Shaping a nanobody against a viral type-2 restriction enzyme

The target was a viral type-2 restriction enzyme, or possibly one domain of it, and the binder was a 121-residue nanobody.

Target sequence: MVKTMTIDEAAKYLRENGVKISKETLSDGIQAEKLPFGVCIETGRSRVFMIFKRLVDKWLEEREEL

Starting nanobody: EVQLVESGGGLVQPGGSLRLSCAASGRTDGILMMGWFRQAPGKGRELVASIISENGNTYYPDSVEGRFTISRDNAKRMVYLQMNSLRAEDTAVYYCAALRLLPTGKLRFYWGQGTQVTVSS

Predicted complex (target, then binder):
């Protein structure tokens, strides 16, 4: 099942998994396409982030395999 | 690749309704989200509706919430946008879009060619 996360949820999840990242760094990284697990979409009044938990988990797994 | 073909655009009076259709074909594995975007002359492209492929969750910005409804028919590989209570500011080219997770692990948007919606009295 594909689950999406808000920036707040993703930051919390990443901290629980050992990645200390601010909400600002997370959102800037997604918007700049430097983080591969989400997209930033303009809605006319603000930014909407779609972060896919499956992709976050894959990214976390790949970092541990260093 | 993913091919997206929109239809259903046209000229409609304020307060009217219109239903857009989007047929998806080609490599549709890995599509995470489908949606509708619009672009008015001289403005950037903006999201007006999205649907998450696996669970059907939808999103609408405030400007269209309550007036627009995205829906899908997975068996036919179709996505629809029902537009009600149309206003002049809804005039734009409407694009169907798909967000696909590529085998390389990268996310990519695919776009249709667009269909014109004009709301004018």
């Amino acid at each position: 099942m594909v689950k999406t996360m808000t920036i707040d949820e993703a930051a919390k999840y990443l901290r629980e998994n050992g990645v200390k990242i601010s909400k600002e760094t997370l959102s800037d990284g997604i918007q700049a396409e430097k983080l591969p697990f989400g997209v930033c979409i303009e809605t006319g009044r603000s930014r909407v982030f779609m972060i896919f938990k499956r992709l976050v988990d894959k990214w976390l797994e790949e970092r541990e395999e260093l | 690749e993913v091919q997206l073909v929109e239809s259903g655009g046209g000229l409609v009076q304020p307060g009217g309704s219109l239903r857009l259709s989007c047929a998806a074909s080609g490599r549709t594995d890995g599509i995470l989200m489908m949606g509708w975007f619009r672009q008015a002359p001289g403005k950037g492209r903006e999201l007006v509706a999205s649907i998450i492929s696996e669970n059907g969750n939808t999103y609408y910005p405030d400007s269209v919430e309550g007036r627009f409804t995205i829906s899908r028919d997975n068996a036919k590989r179709m996505v629809y946008l029902q537009m009600n209570s149309l206003r002049a500011e809804d005039t734009a080219v409407y694009y169907c879009a798909a967000l696909r997770l590529l085998p390389t692990g990268k996310l990519r948007f695919y776009w249709g060619q667009g269909t014109q919606v004009t709301v004018s009295s």

The site on the target comprised strand residues G38, V39, I41, T43, V48 and M50, helix residues R54, L55 and K58, and loop residues M1 to T4, P36, F37 and F52. Numbering is sequential along each chain and follows no antibody scheme. All structures and binding outcomes here came from computational prediction, not measurement. Each variant was made from, and compared with, the best design up to that point, called the template.

With L107A, the binder's hold on the target was predicted to loosen sharply. In the binder's CDR3 loop, L107 had rested against target G38, V39 and L55. The alanine variant could not be placed reliably, suggesting that a methyl group was too small for this hydrophobic patch.

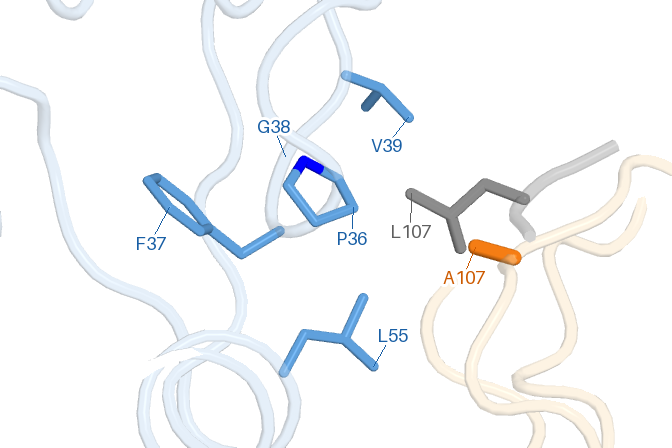
L107A near target G38, V39 and L55, with the old side chain gray, the new one orange and target residues blue. Throughout, dashed lines are the polar contacts of just the one model drawn; the description keeps to bonds found in a majority of the models.

With N55D/Y59F/F109N, the modelled association deteriorated badly, and no dependable binding position emerged. In CDR2, N55 had grazed target V2 and Y59 had lain against target V48, while F109 in CDR3 had covered target I41. Replacing that ring with a polar amide was a plausible cause, though not an isolated one.

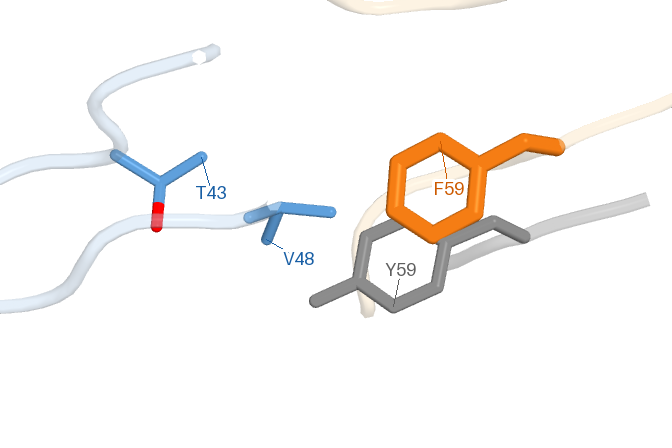
Y59F beside target T43 and V48.

With L32I/L101S/L107A, the binder was predicted to hold the target far less firmly, again without a settled position. L32 in CDR1 had met target F52, and L101 in CDR3 had met target L55. Since L107A was damaging alone, little could be learned about its companions.

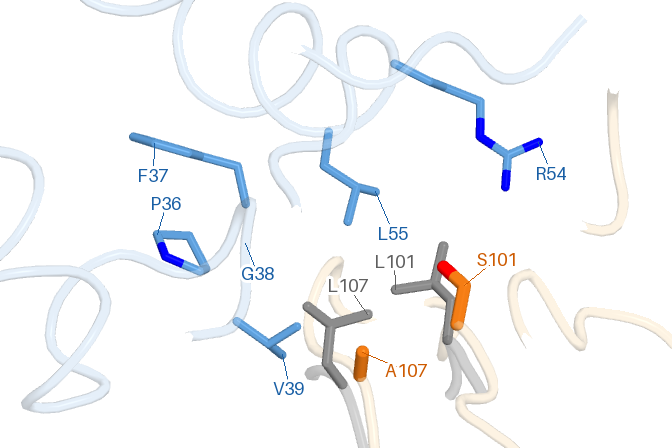
L107A and L101S, laid onto the template's pose, near target G38, V39 and L55.

The effect of F109E on computed engagement was a large reduction, leaving no trustworthy arrangement of the chains. A carboxylate had replaced the ring against target I41, and the cost of burying charge on an aliphatic side chain probably explained the loss.

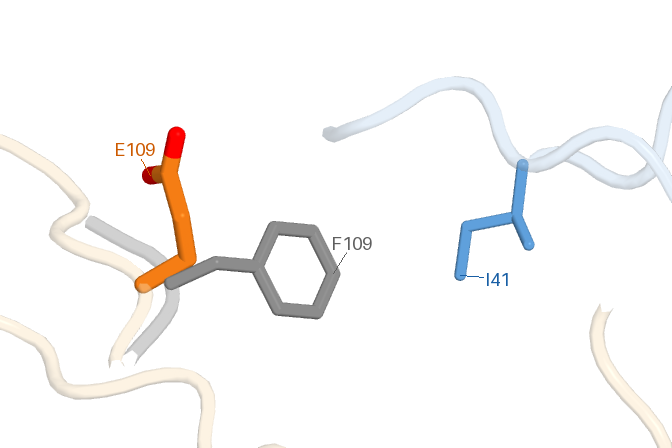
F109E, laid onto the template's pose, beside target I41.

With L107F in place, the target was predicted to be engaged better than by the template. The ring kept leucine's contacts with target G38, V39 and L55 and also reached P36, F37 and F52, apparently filling the patch more completely. Elsewhere, binder R45 and L47 gained backbone hydrogen bonds to target G44 and T43, and binder E54 formed a salt bridge with target R54. This variant became the template.

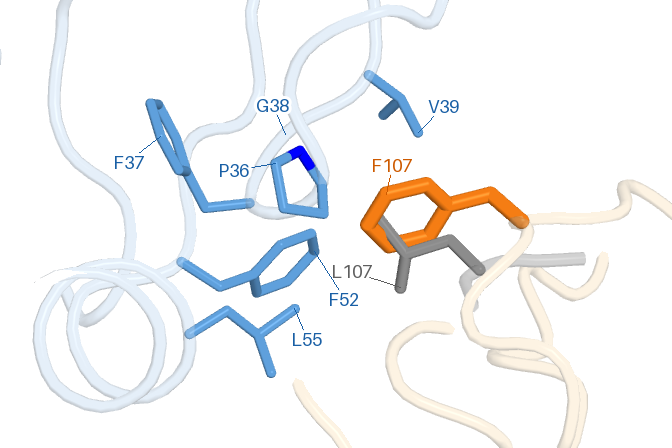
L107F among target P36, F37, G38, V39, F52 and L55.

N55F/L99E/L101A was expected to weaken the complex greatly, and its position was uncertain. Binder N55 had only brushed target K3, but L99 in CDR3 had sat against target V39 and F52, and L101 against target L55. Charging one leucine and shortening the other likely spoiled hydrophobic packing.

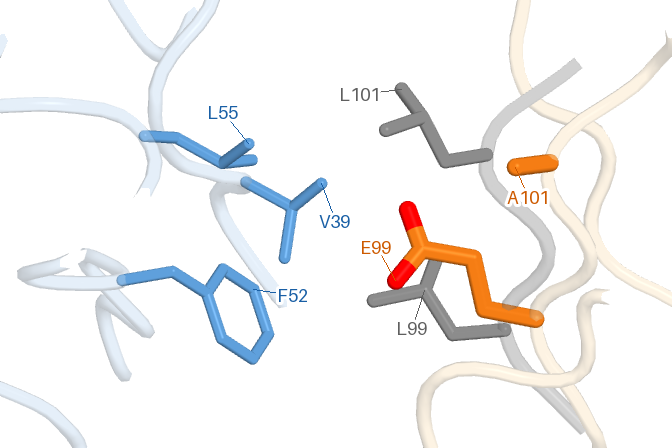
L99E and L101A, laid onto the template's pose, near target V39, F52 and L55.

With M33W, the predicted hold loosened considerably. Tryptophan at this CDR1 position touched target M50 as methionine had, and binder F109 also reached M50, but the hydrogen bonds to target G44 and T43 disappeared. In this setting, the rigid indole may have nudged the framework away from them.

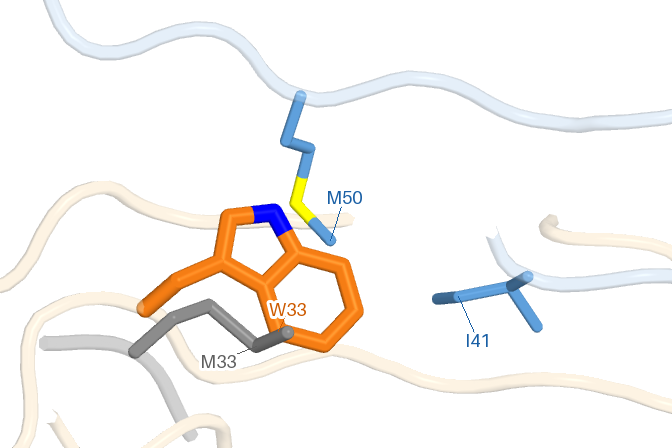
M33W beside target I41 and M50.

With I52L/N57R/R100T, the modelled association became much poorer. In CDR2, leucine 52 kept isoleucine's contact with target T4, which the new R57 only skimmed. Binder position 100 made no lasting contact either way. Binder L47 gained target I41 and the backbone bond to target G44 was lost, but these small changes did not clearly explain the drop.

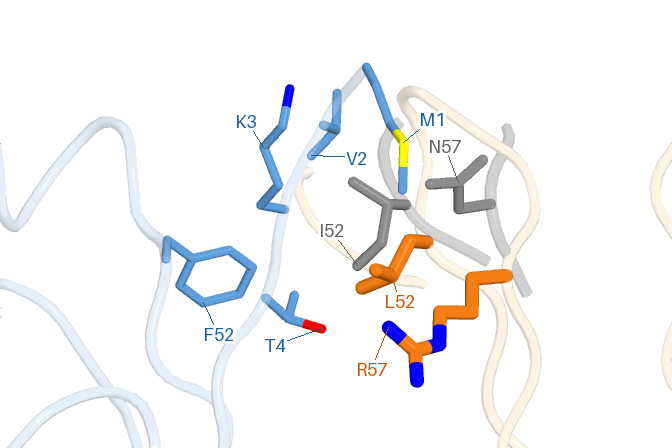
I52L and N57R near target M1 to T4 and F52.

With F109W, the binder was predicted to hold the target more firmly. The larger ring stayed on target I41, plausibly covering it better, and binder M33 joined it there. Framework residue E46 gained contact with target G44, including a hydrogen bond to its backbone, while the bonds from binder R45 and L47 were lost. This variant became the template.

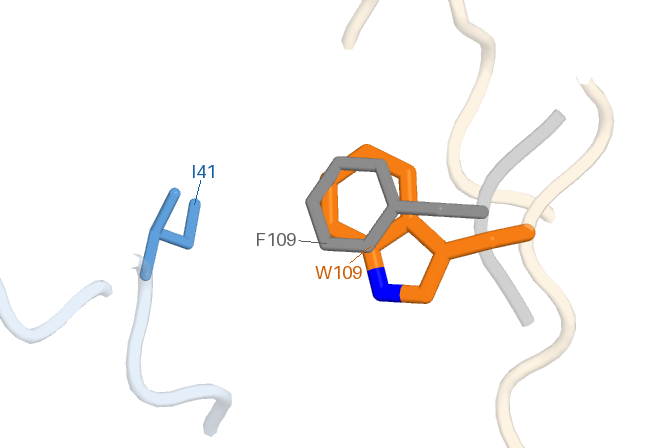
F109W beside target I41.

For L32F/E54H/F107L, computed engagement fell far below the template's. Binder F32 spread from target F52 to V2, T4 and M50, but H54 in CDR2 scarcely met target V2, which glutamate had lain against. L107 gained target F52 and gave up P36 and F37. Binder I52 and Y59 also lost contacts. Undoing the earlier ring substitution probably contributed.

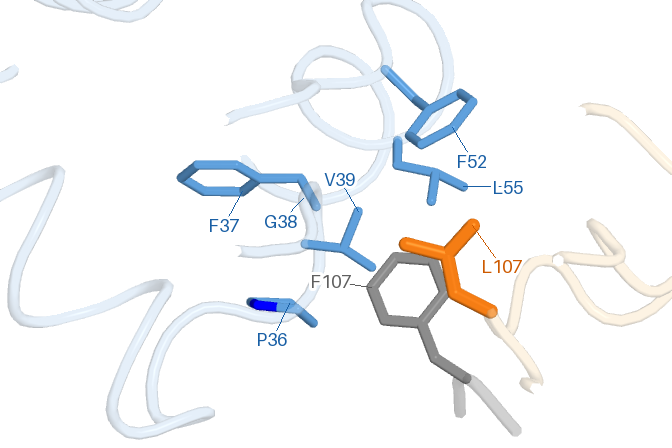
F107L among target P36, F37, G38, V39, F52 and L55.

With M33W placed in this newer template, the target was predicted to be engaged much worse. Both side chains touched target I41 and M50. Binder L47 regained its bond to target T43, but binder E46 lost its contacts with T43 and G44, again suggesting a disturbance at the framework edge.

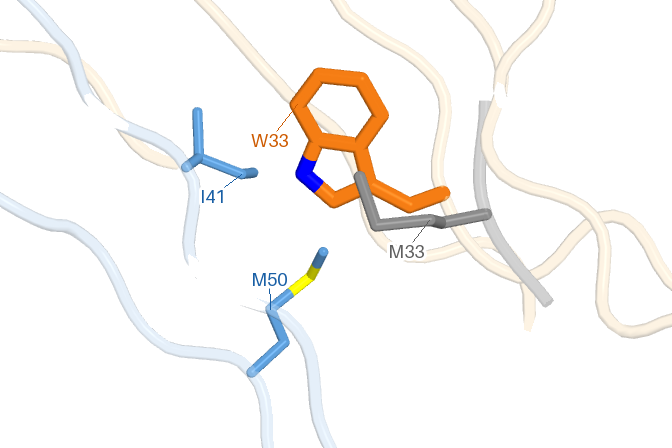
M33W against target I41 and M50.

L32V/L101G/F107V was expected to weaken the complex severely, and no reliable placement was found. All three substitutions removed hydrophobic bulk, from against target F52, L55 and the P36 to V39 stretch respectively. Together they probably left too little surface to anchor the binder.

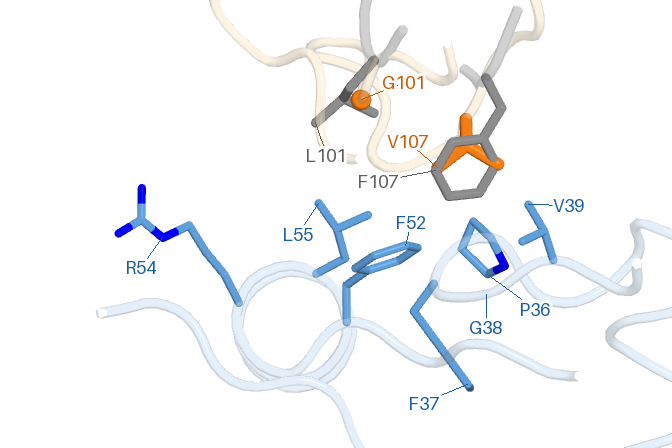
F107V and L101G near target P36 to V39, F52, R54 and L55.

With E54V, the predicted hold slackened markedly. Valine still touched target V2, yet binder E46 lost its contacts with target T43 and G44. Valine's side chain cannot hydrogen bond and may have suited the target's N-terminus poorly, though the local contacts did not explain the result.

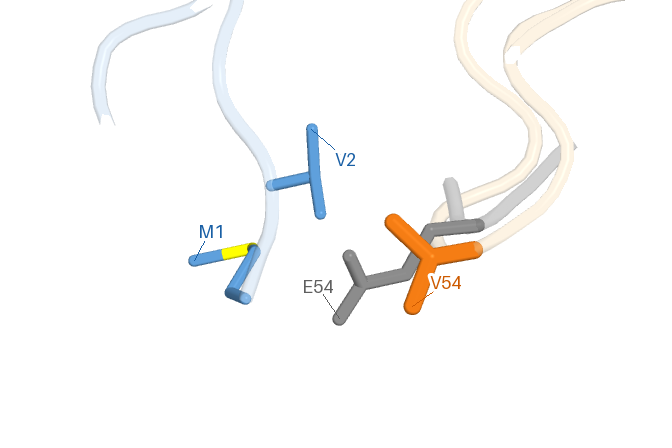
E54V beside target M1 and V2.

With M33W/Y59Q/G105D, the modelled association improved, and the binder shifted on the target. In CDR3, G105 had made no steady contact, whereas D105 formed salt bridges with target R54 and K58 and leaned on L55. W33 kept target I41 and M50, while Q59 left target M50 and only grazed V48. Binder L32 reached target V2, L47 bonded to T43 and E54 to the T4 backbone, although E46 lost its contacts. Since M33W alone had been harmful, its companions presumably made the difference. The charge pairing was a likely reason, but was not tested separately. All three were carried into the new template.

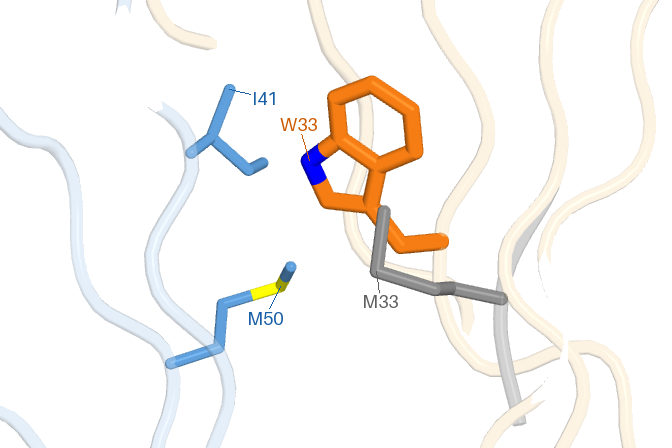
M33W with target I41 and M50.

With L32I/E54S/F107L, the binder was predicted to hold the target much less firmly. I32 kept target V2 and F52, and L107 lost only target F37. The greater change was at binder position 54, where glutamate had lain along target M1 to K3 and hydrogen bonded to T4, but serine hardly reached V2. Losing that attachment likely mattered.

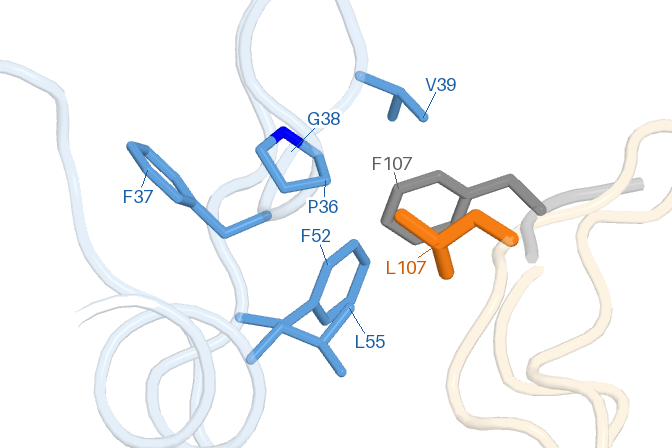
F107L near target P36 to V39, F52 and L55.

The effect of E54D on computed engagement was a steep decline. Aspartate kept the charge but, one carbon shorter, lost the hydrogen bonds to target T4 and only brushed M1 to K3. Binder L32 and L99 also lost target V2 and F52 respectively. In these surroundings, charge without reach seemed insufficient.

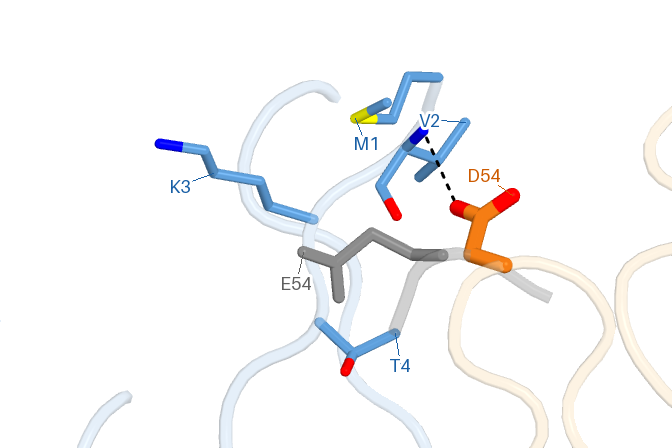
E54D beside target M1, V2, K3 and T4.

With W33P/E54Q/D105E in place, the target was predicted to be engaged far worse, with no credible binding position. Proline removed the ring against target I41 and M50, glutamine neutralized the group bonded to target T4, and glutamate lengthened the partner of target R54 and K58. Any of these could have been responsible.

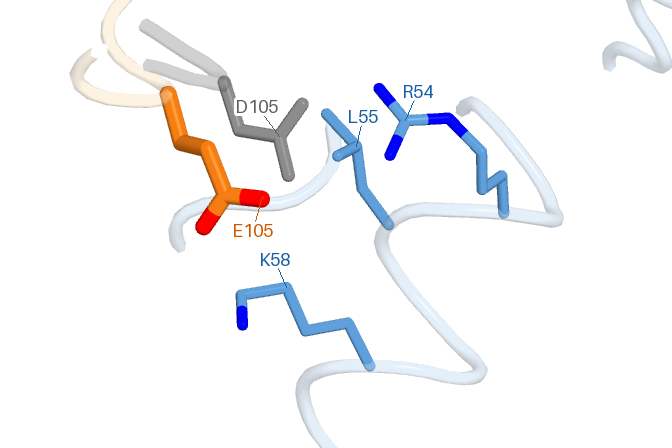
D105E near target R54, L55 and K58.

I52L was expected to leave the complex about as strong as before. Leucine settled against target T4, which isoleucine had only skimmed, but binder E54 lost contact with target M1 and V2. Gain and loss may have cancelled, and the template was kept.

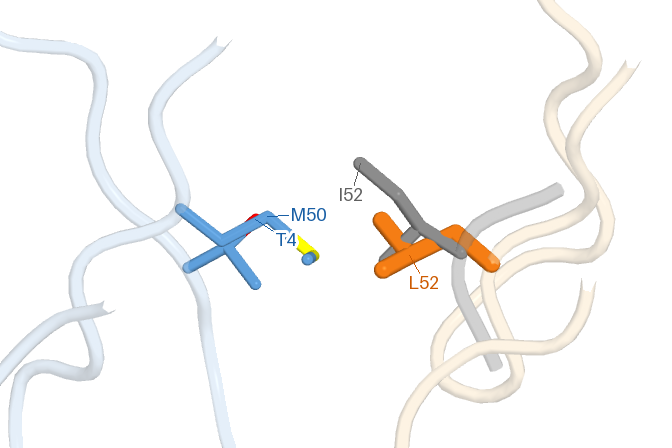
I52L beside target T4 and M50.

With I52L/E54D/Q59W, the predicted hold tightened. L52 reached target T4 and M50, and W59 lay against target V48, which glutamine had barely met. This time D54 kept both hydrogen bonds to target T4 and contacted M1 and K3. Binder L47 and L99 gained target I41 and M50 respectively. Alone, I52L had been neutral and E54D harmful, so W59 or the combination may have seated CDR2 within aspartate's reach. All three were kept.

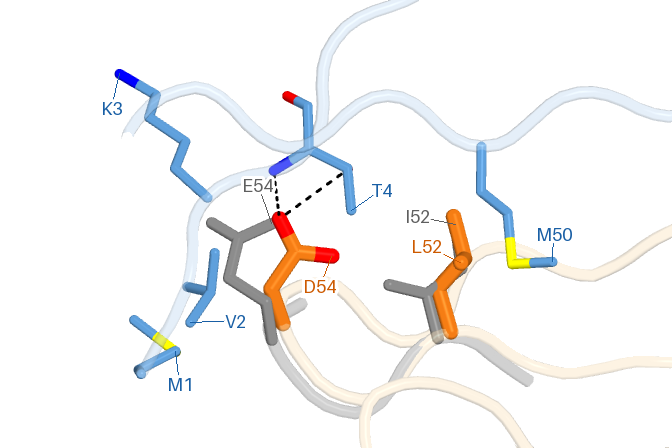
E54D and I52L near target M1 to T4 and M50.

That variant was the best overall, predicted to bind far better than the start and with a confidently modelled interface. It carried M33W/I52L/E54D/Y59W/G105D/L107F/F109W.

Final nanobody: EVQLVESGGGLVQPGGSLRLSCAASGRTDGILWMGWFRQAPGKGRELVASILSDNGNTWYPDSVEGRFTISRDNAKRMVYLQMNSLRAEDTAVYYCAALRLLPTDKFRWYWGQGTQVTVSS

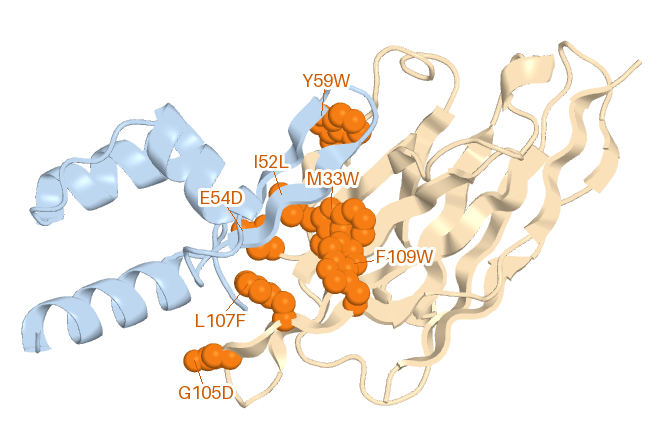
The final complex, with the target pale blue, the binder pale orange and side chains differing from the start as orange spheres.

The predictions favored broad hydrophobic coverage of this target. The clearest preferences were for phenylalanine at binder position 107, over target G38, V39, F52 and L55, and tryptophan at 109, over target I41. Binder L32, L99 and L101 completed that surface, with framework F37 and L47 also against target I41. Tryptophans at binder 33 and 59 and leucine at 52 covered target M50, V48 and T4, but helped only as parts of combinations.

At the edges, the predictions favored acidic side chains: aspartate at binder 105 facing target R54 and K58, and a carboxylate at binder 54 able to reach target T4. They disfavored shrinking the hydrophobic CDR3 residues, placing polar or charged groups against target I41, and giving up the acid at 54. They also warned against adopting W33 or D54 without the substitutions that accompanied them.